Designing a minibinder against a LytTR family protein

The target was a LytTR family DNA-binding domain-containing protein from Prevotellaceae, or possibly one domain of it: QYRERFLITKGDELCMLCVDDISYINMRDNRITAFTVDGTSYPLPMSMNDLEQALDPDRFFRLNRQYIANIKGIRKISFYFGSKLMVKLKGCEDDNIVISKEKATLFKKWLEK

The starting design was a 92-residue minibinder: MKKQIVHKIDKERAKELLKKAGPDVEKIVEEVAKEEGIDLEKPTEEELVSVFLTAFGVILTYLKEKGLDKEEYEKLVEKLDELYQKLEKKVQ

Structure prediction before any mutation:
Amino acid sequence: QYRERFLITKGDELCMLCVDDISYINMRDNRITAFTVDGTSYPLPMSMNDLEQALDPDRFFRLNRQYIANIKGIRKISFYFGSKLMVKLKGCEDDNIVISKEKATLFKKWLEK
Amino acid sequence: MKKQIVHKIDKERAKELLKKAGPDVEKIVEEVAKEEGIDLEKPTEEELVSVFLTAFGVILTYLKEKGLDKEEYEKLVEKLDELYQKLEKKVQ
């Protein structure tokens, strides 16, 4: 059974984040943040490994150590040297997200489903 | 699809709920629902989210008053999440 919602704190506010609203999740400086398609960010109290297991693999893919993407959050995929791929995400300022050669094979199969 | 519902912690309400239920997740949820007139056998989605955000705030208030214990926090939040998943199946 996959998670559909998270209970989170953001400042002095409590909220329930719907998984359907998430564009991508990143890990930066040991902080894990969900970014929604409308541009809002939410801290998540879980590791990237835990999130990968908790989220529906038909909807979310672990791109690399730092990124998990919702299929609807993928804006562009392009070839990168060494049989790697480069991915651009909706609402993400990082235009240089690289997927390793090994992961690229899995990612292509995931996209075809 | 789903709308974001946001709560702020009501510390005085949380303290009163803790007097009634202690730090027992299931009892806190039941007491919140009782106070708000919400039937946990047939909740709307909005009602269920509201009850659980209130309960989450109560748990956070308890932990702040007793001193943060990361193991206790994780245990209580895990129980809250498990209970939410069970009750979510009853949403009208």
């Amino acid at each position: 059974q996959y998670r559909e919602r998270f209970l989170i704190t953001k400042g002095d506010e409590l909220c329930m984040l719907c998984v359907d609203d998430i564009s991508y999740i990143n890990m930066r400086d040991n902080r894990i943040t969900a970014f929604t398609v409308d541009g809002t960010s939410y801290p998540l109290p879980m590791s990237m490994n835990d999130l990968e297991q908790a989220l529906d693999p038909d909807r979310f893919f672990r791109l690399n150590r730092q990124y998990i993407a919702n299929i609807k959050g993928i804006r562009k995929i392009s070839f990168y040297f060494g049989s790697k791929l480069m991915v651009k995400l909706k609402g993400c300022e990082d235009d240089n997200i690289v997927i390793s050669k090994e992961k690229a094979t899995l990612f292509k199969k995931w996209l075809e489903k | 699809m789903k709308k974001q519902i946001v709560h702020k912690i009501d510390k005085e309400r949380a303290k009163e709920l803790l007097k009634k239920a202690g730090p027992d997740v299931e009892k806190i949820v039941e007491e919140v629902a009782k106070e708000e007139g919400i039937d946990l056998e047939k909740p709307t989605e909005e009602e269920l989210v509201s009850v659980f955000l209130t309960a989450f705030g109560v748990i956070l208030t308890y932990l702040k008053e007793k001193g943060l214990d990361k193991e206790e926090y994780e245990k209580l939040v895990e129980k809250l999440d498990e209970l939410y998943q069970k009750l979510e199946k009853k949403v009208q």

The site lay mainly on the target's strands, around Arg5, Leu7 and the stretch from Glu13 to Met16. The binder met it with an N-terminal segment containing a short strand, and with helices 3 and 4. All structures and binding effects described here were computed, not measured in a laboratory.

The first variant carried K2I. The binder's Lys2, in the N-terminal loop, sat near the like charge of target Arg5. Predicted binding was essentially unchanged. Ile2 rested against target Asp21 and Thr36, with a backbone hydrogen bond to Asp21, but these contacts brought no net gain, and the starting design remained the current lead.

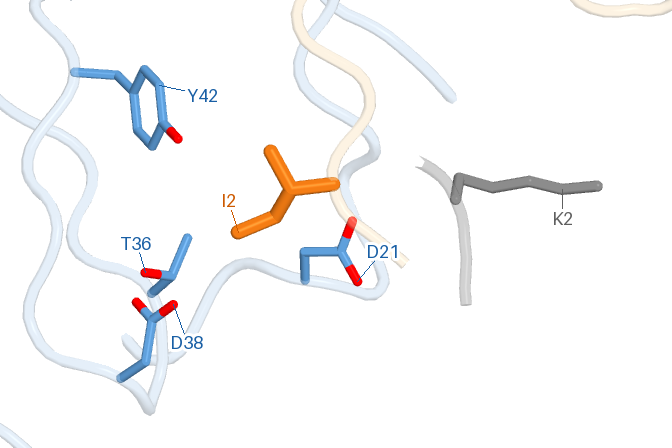
K2I near target Asp21 and Thr36, with the old binder overlaid on the new pose, the old side chain gray, the new one orange and target residues blue. The close-ups each come from a single predicted structure, whose polar contacts are dashed; the text follows the consensus of the predictions, so the two can differ.

Next came I5F, E45R, L60R and E88Y together. Loop residue Ile5 had grazed target Leu14 and Cys15. In helix 3, Glu45 had no steady contact and Leu60 brushed target Thr9 and Leu14, while Glu88 in helix 4 formed a salt bridge with target Arg5. Predicted affinity was far lower, and the variant could not be placed reliably. Losing the salt bridge or putting a charge near target Leu14 may have hurt, but the replacements could not be separated.

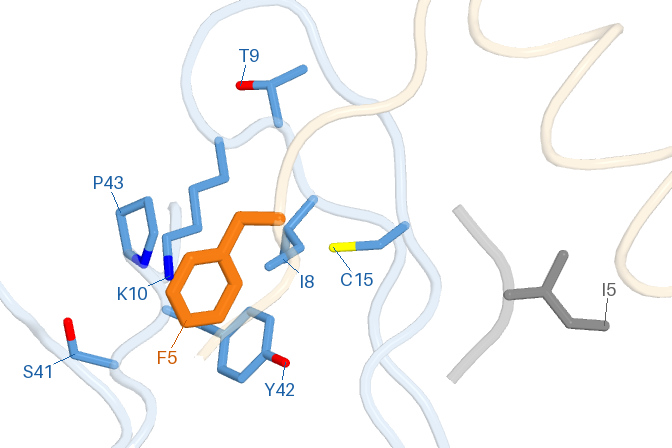
I5F, overlaid on the earlier pose, near target Cys15 and Tyr42.

Q85N shortened a helix 4 glutamine that had no lasting contact with the target. Computed binding went up, and this variant became the current lead. Asn85 formed a hydrogen bond with target Arg5, probably because the shorter side chain held its amide in a better position.

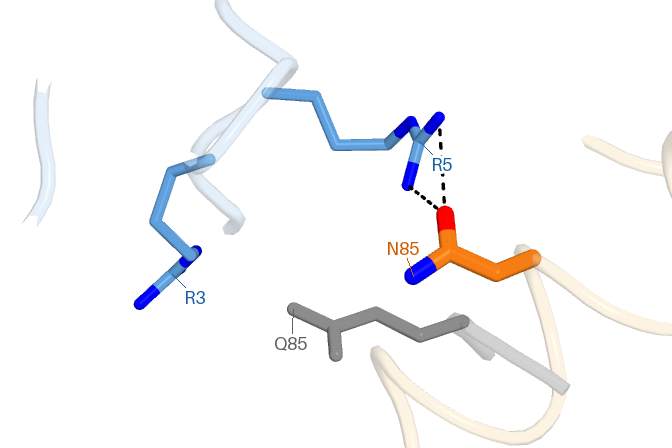
Q85N with target Arg3 and Arg5.

K2L replaced the binder's Lys2, which made no steady contact in the current lead. The variant was level by the score and was not kept. Leu2 found no partner either, suggesting that a hydrophobic side chain offered little here.

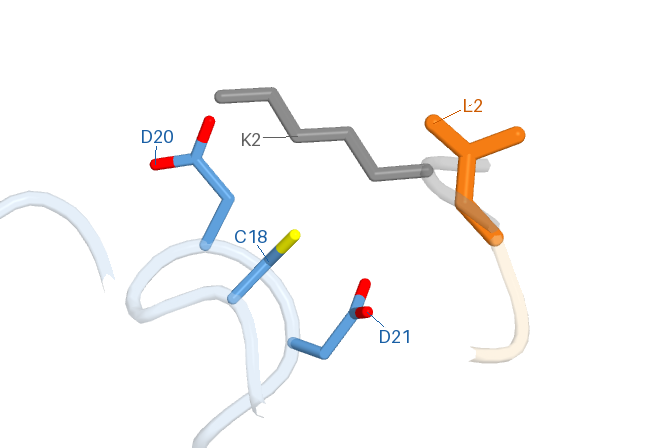
K2L near target Cys18, Asp20 and Asp21.

H7L altered the binder's strand, where His7 shared a backbone hydrogen bond with target Leu14. Predicted binding was much weaker, and no dependable pose emerged. Leucine can make the same backbone bond, so the contacts did not explain the loss.

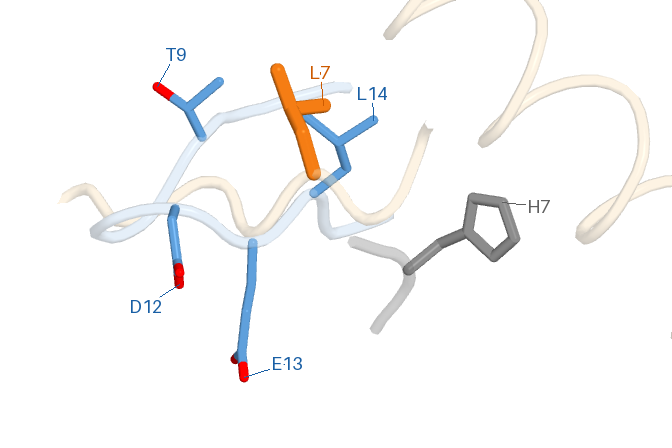
H7L, overlaid on the earlier pose, beside target Glu13 and Leu14.

Another variant combined I9V, V49M, F56E and E88A. Loop residue Ile9 had touched target Leu14, and Glu88 had paired with target Arg5 while lying near target Glu4. In helix 3, Val49 had met target Met16, and Phe56 had covered target Leu7, Ile8 and Leu14. Predicted affinity was about the same, and the current lead stayed. The pose, however, was different. Met49 lay against target Tyr80 and Phe81, and Glu56 touched target Phe81 and hydrogen-bonded to the backbone of Gly82. Val9 had no steady contact, and Ala88 only grazed target Asn96. The tie therefore did not show that the original site tolerated these replacements.

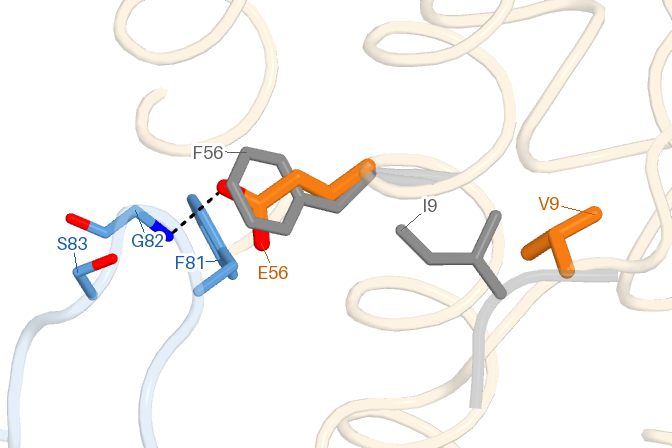
F56E and I9V, with the old binder overlaid on the new pose and target Phe81, Gly82 and Ser83 drawn.

F56Q changed only the ring that covered target Leu7, Ile8 and Leu14. Computed binding went down sharply, leaving the binder's position uncertain. A polar side chain probably could not substitute for phenylalanine on this hydrophobic patch, consistent with the Glu56 variant having moved elsewhere.

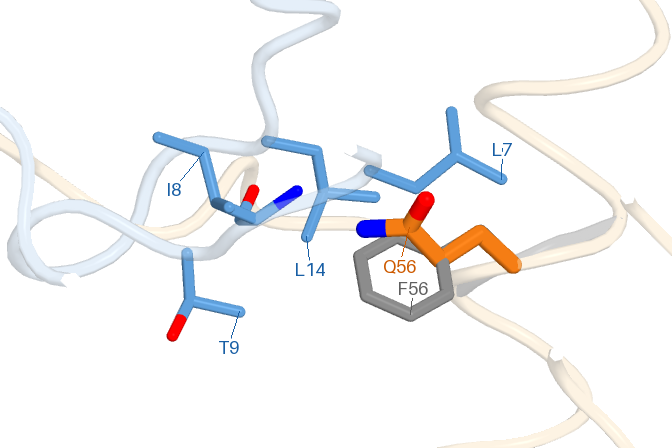
F56Q, overlaid on the earlier pose, facing target Leu7, Ile8 and Leu14.

L53I exchanged a helix 3 leucine, nestled against target Leu14, Cys15 and Met16, for its isomer. The variant was far inferior by the score and had no well-defined pose. Both residues are hydrophobic, so shape probably mattered: isoleucine branches closer to the backbone and is less favorable in a helix.

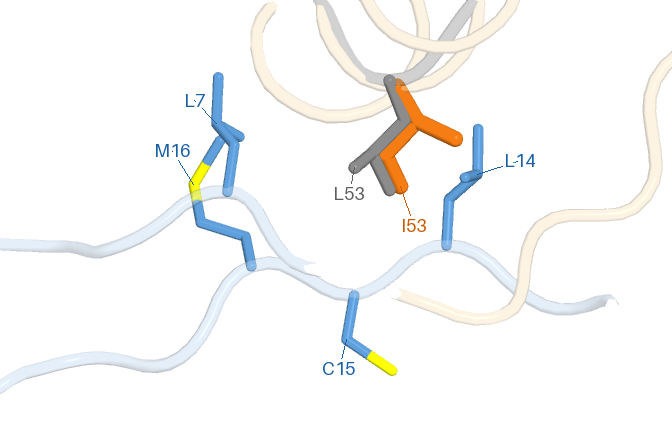
L53I, overlaid on the earlier pose, facing target Leu14, Cys15 and Met16.

I5K replaced the loop isoleucine that lightly touched target Leu14, Cys15 and Met16. Predicted binding was stronger, and the variant became the current lead. Lys5 lay along target Glu13 and Cys15 and formed a salt bridge with Glu13. The segment also shifted. The binder's Gln4 and Val6 gained backbone hydrogen bonds with target Met16 and Leu14, respectively, while His7 lost its bond and Ile9 its contact with Leu14. The charge pair, the altered strand pairing or both may have helped.

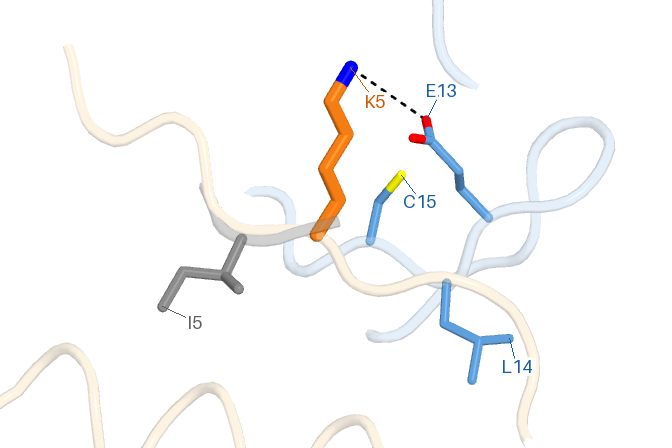
I5K with target Glu13, Leu14 and Cys15.

V6I, L53F, F56I and E88R were then made together. Val6 had touched and backbone-bonded to target Leu14, Leu53 and Phe56 had covered the hydrophobic patch, and Glu88 had paired with target Arg5. Predicted affinity was much lower, with no trustworthy model of the complex. Reshaping the hydrophobic contacts and setting arginine opposite arginine were both plausible causes.

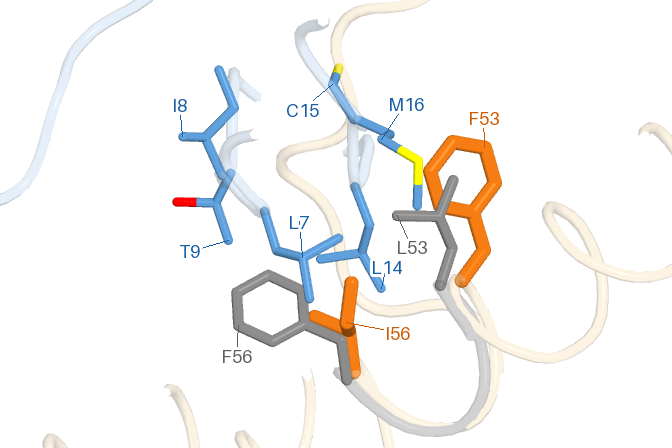
F56I and L53F, overlaid on the earlier pose, facing target Leu7, Leu14 and Met16.

A14Y enlarged a helix 1 alanine that had no regular contact with the target. The variant was superior by the score and was carried forward. The binder's Tyr14 reached target Leu14, probably burying more of its hydrophobic surface. Meanwhile, Lys2 gained a salt bridge with target Asp38. Lys5 took over the backbone bond to target Met16 from Gln4, touched target Cys18 and left Glu13, so that salt bridge was evidently dispensable.

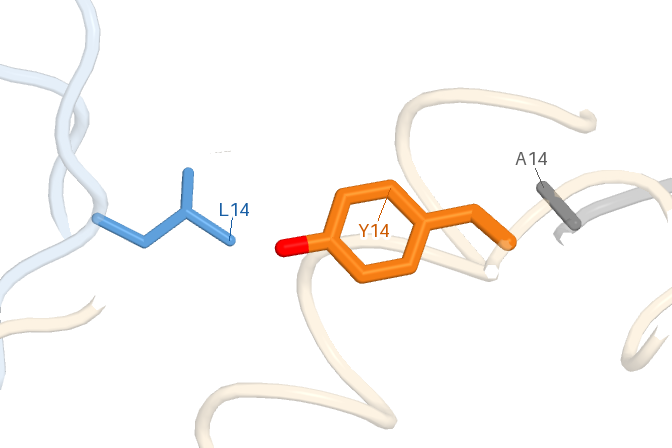
A14Y with target Leu14.

H7L was tried again in this background, where His7 once more shared a backbone bond with target Leu14. Computed binding held steady, and the current lead was retained. The binder's Leu7 kept that bond and Gln4 met target Tyr42, while Lys2 lost target Asp38 and Lys5 lost target Cys18. The intervening replacements may have made the interface less dependent on histidine.

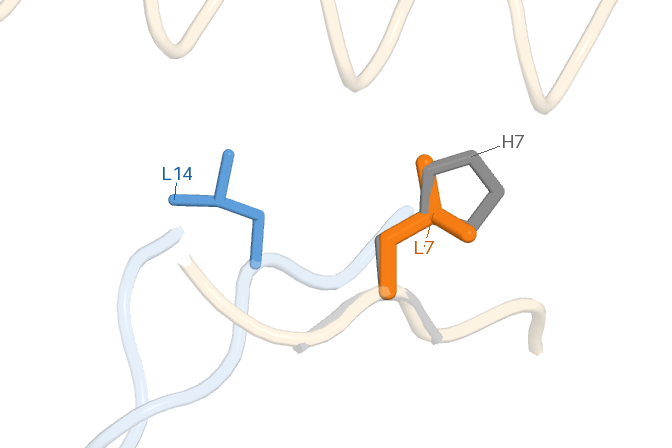
H7L beside target Leu14.

The next variant joined Q4F, V6Y, H7L and E78D. Val6 had touched target Glu13 and Cys15, and His7 had paired with target Leu14. Neither Gln4 in the loop nor Glu78 in helix 4 had a steady contact. Predicted affinity was higher, and all four replacements entered the current lead. Tyr6 kept valine's contacts and also reached target Tyr42, adding a hydrogen bond. The binder's Leu7 preserved the backbone pairing, Phe4 stayed unengaged, and Asp78 brushed target Arg3. Met1 settled against target Met16, Leu17 and Tyr42, while Lys2 lost its salt bridge. Wider N-terminal contact may have helped, but no single replacement could be credited.

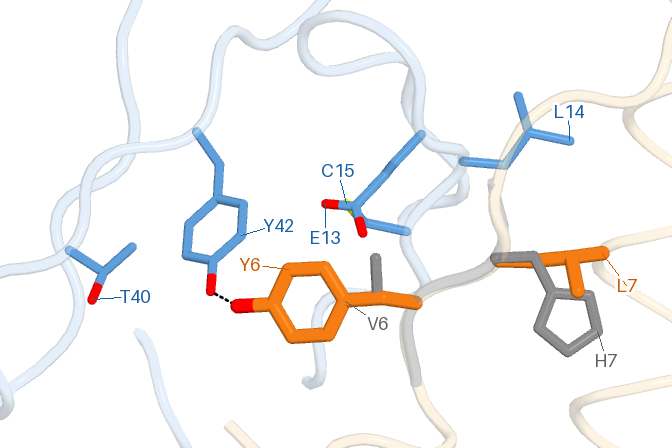
V6Y and H7L with target Glu13, Leu14, Cys15 and Tyr42.

K5I, D10P, Y84F and K90E followed as a group. Lys5 had backbone-bonded to target Met16, and Tyr84 in helix 4 had leaned on target Arg5 and Met16. Asp10 in a loop and Lys90 in helix 4 had no steady partners. Predicted binding was far weaker. Phe84 kept tyrosine's contacts, and Pro10 and Glu90 gained none. Ile5 touched target Glu13, Cys15 and Tyr42 but lacked the backbone bond, and Met1 lost its hold on target Met16, Leu17 and Tyr42. A disturbed N-terminal segment was the likely cause, whether through isoleucine, the rigid proline or the combination.

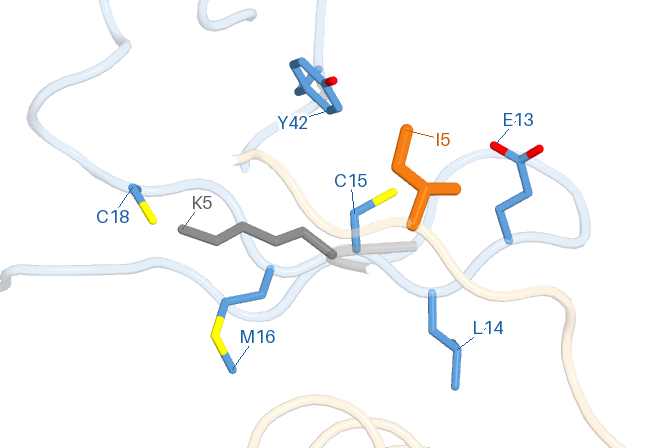
K5I with target Glu13, Cys15, Met16 and Tyr42.

Y6I replaced the strand tyrosine that contacted target Glu13, Cys15 and Tyr42. Predicted affinity hardly moved, and Tyr6 was retained. Ile6 touched only Glu13 and Cys15, while Met1 gained contact with Cys15. The hydrogen bond to target Tyr42 thus appeared to be optional.

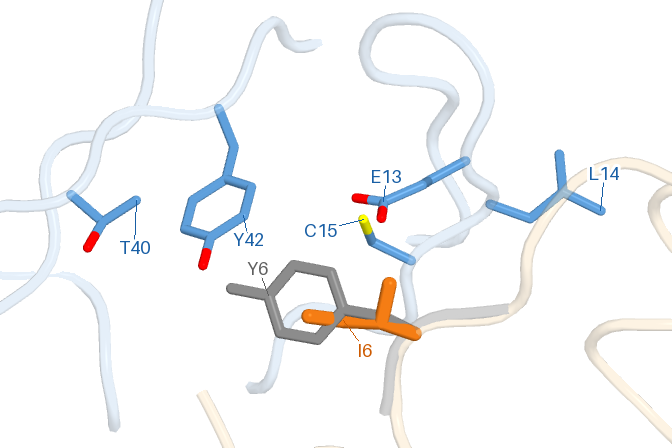
Y6I with target Glu13, Cys15 and Tyr42.

L53F, on its own, put a ring in place of the leucine lying against target Leu14, Cys15 and Met16. Computed binding went down steeply, and the pose became unreliable. Phenylalanine was probably too bulky. Together with L53I, this suggested a space closely fitted to leucine.

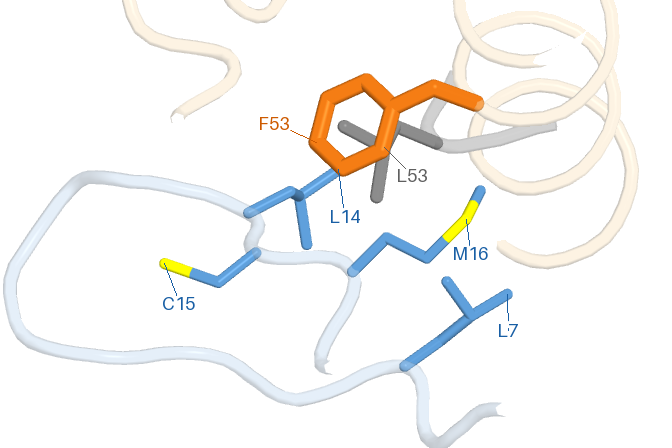
L53F, overlaid on the earlier pose, facing target Leu14, Cys15 and Met16.

The best design overall carried Q4F, I5K, V6Y, H7L, A14Y, E78D and Q85N. It was far superior to the start by the score, and its interface was predicted with confidence.

Its sequence was: MKKFKYLKIDKERYKELLKKAGPDVEKIVEEVAKEEGIDLEKPTEEELVSVFLTAFGVILTYLKEKGLDKEEYEKLVDKLDELYNKLEKKVQ

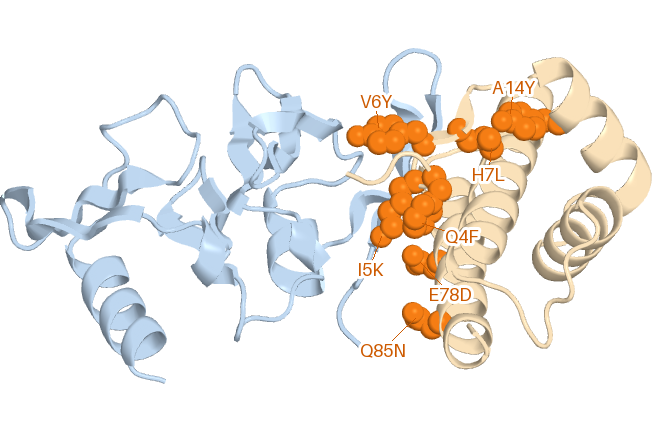
The final complex, with the target pale blue, the binder pale orange and side chains that differ from the start as orange spheres.

The predictions favored a binder that paired its backbone with the target's strand, through positions 5, 7 and 9 to target Met16, Leu14 and Asp12. Lysine was preferred to isoleucine at position 5. Position 6 accepted tyrosine or isoleucine, and position 7 accepted leucine only in the later background. The hydrophobic patch of target Leu7, Ile8, Leu14 and Met16 favored leucine at binder position 53, phenylalanine at 56 and tyrosine at 14, flanked by Val49, Leu80 and Tyr84. Target Arg3 and Arg5 were met by acidic or hydrogen-bonding side chains, namely Asp81, Asn85 and Glu88, although only Asn85 was tested alone. The predictions argued against isoleucine or phenylalanine at 53 and polar side chains at 56. Less certainly, they also argued against losing the acid at 88 or disturbing the N-terminal backbone pairing.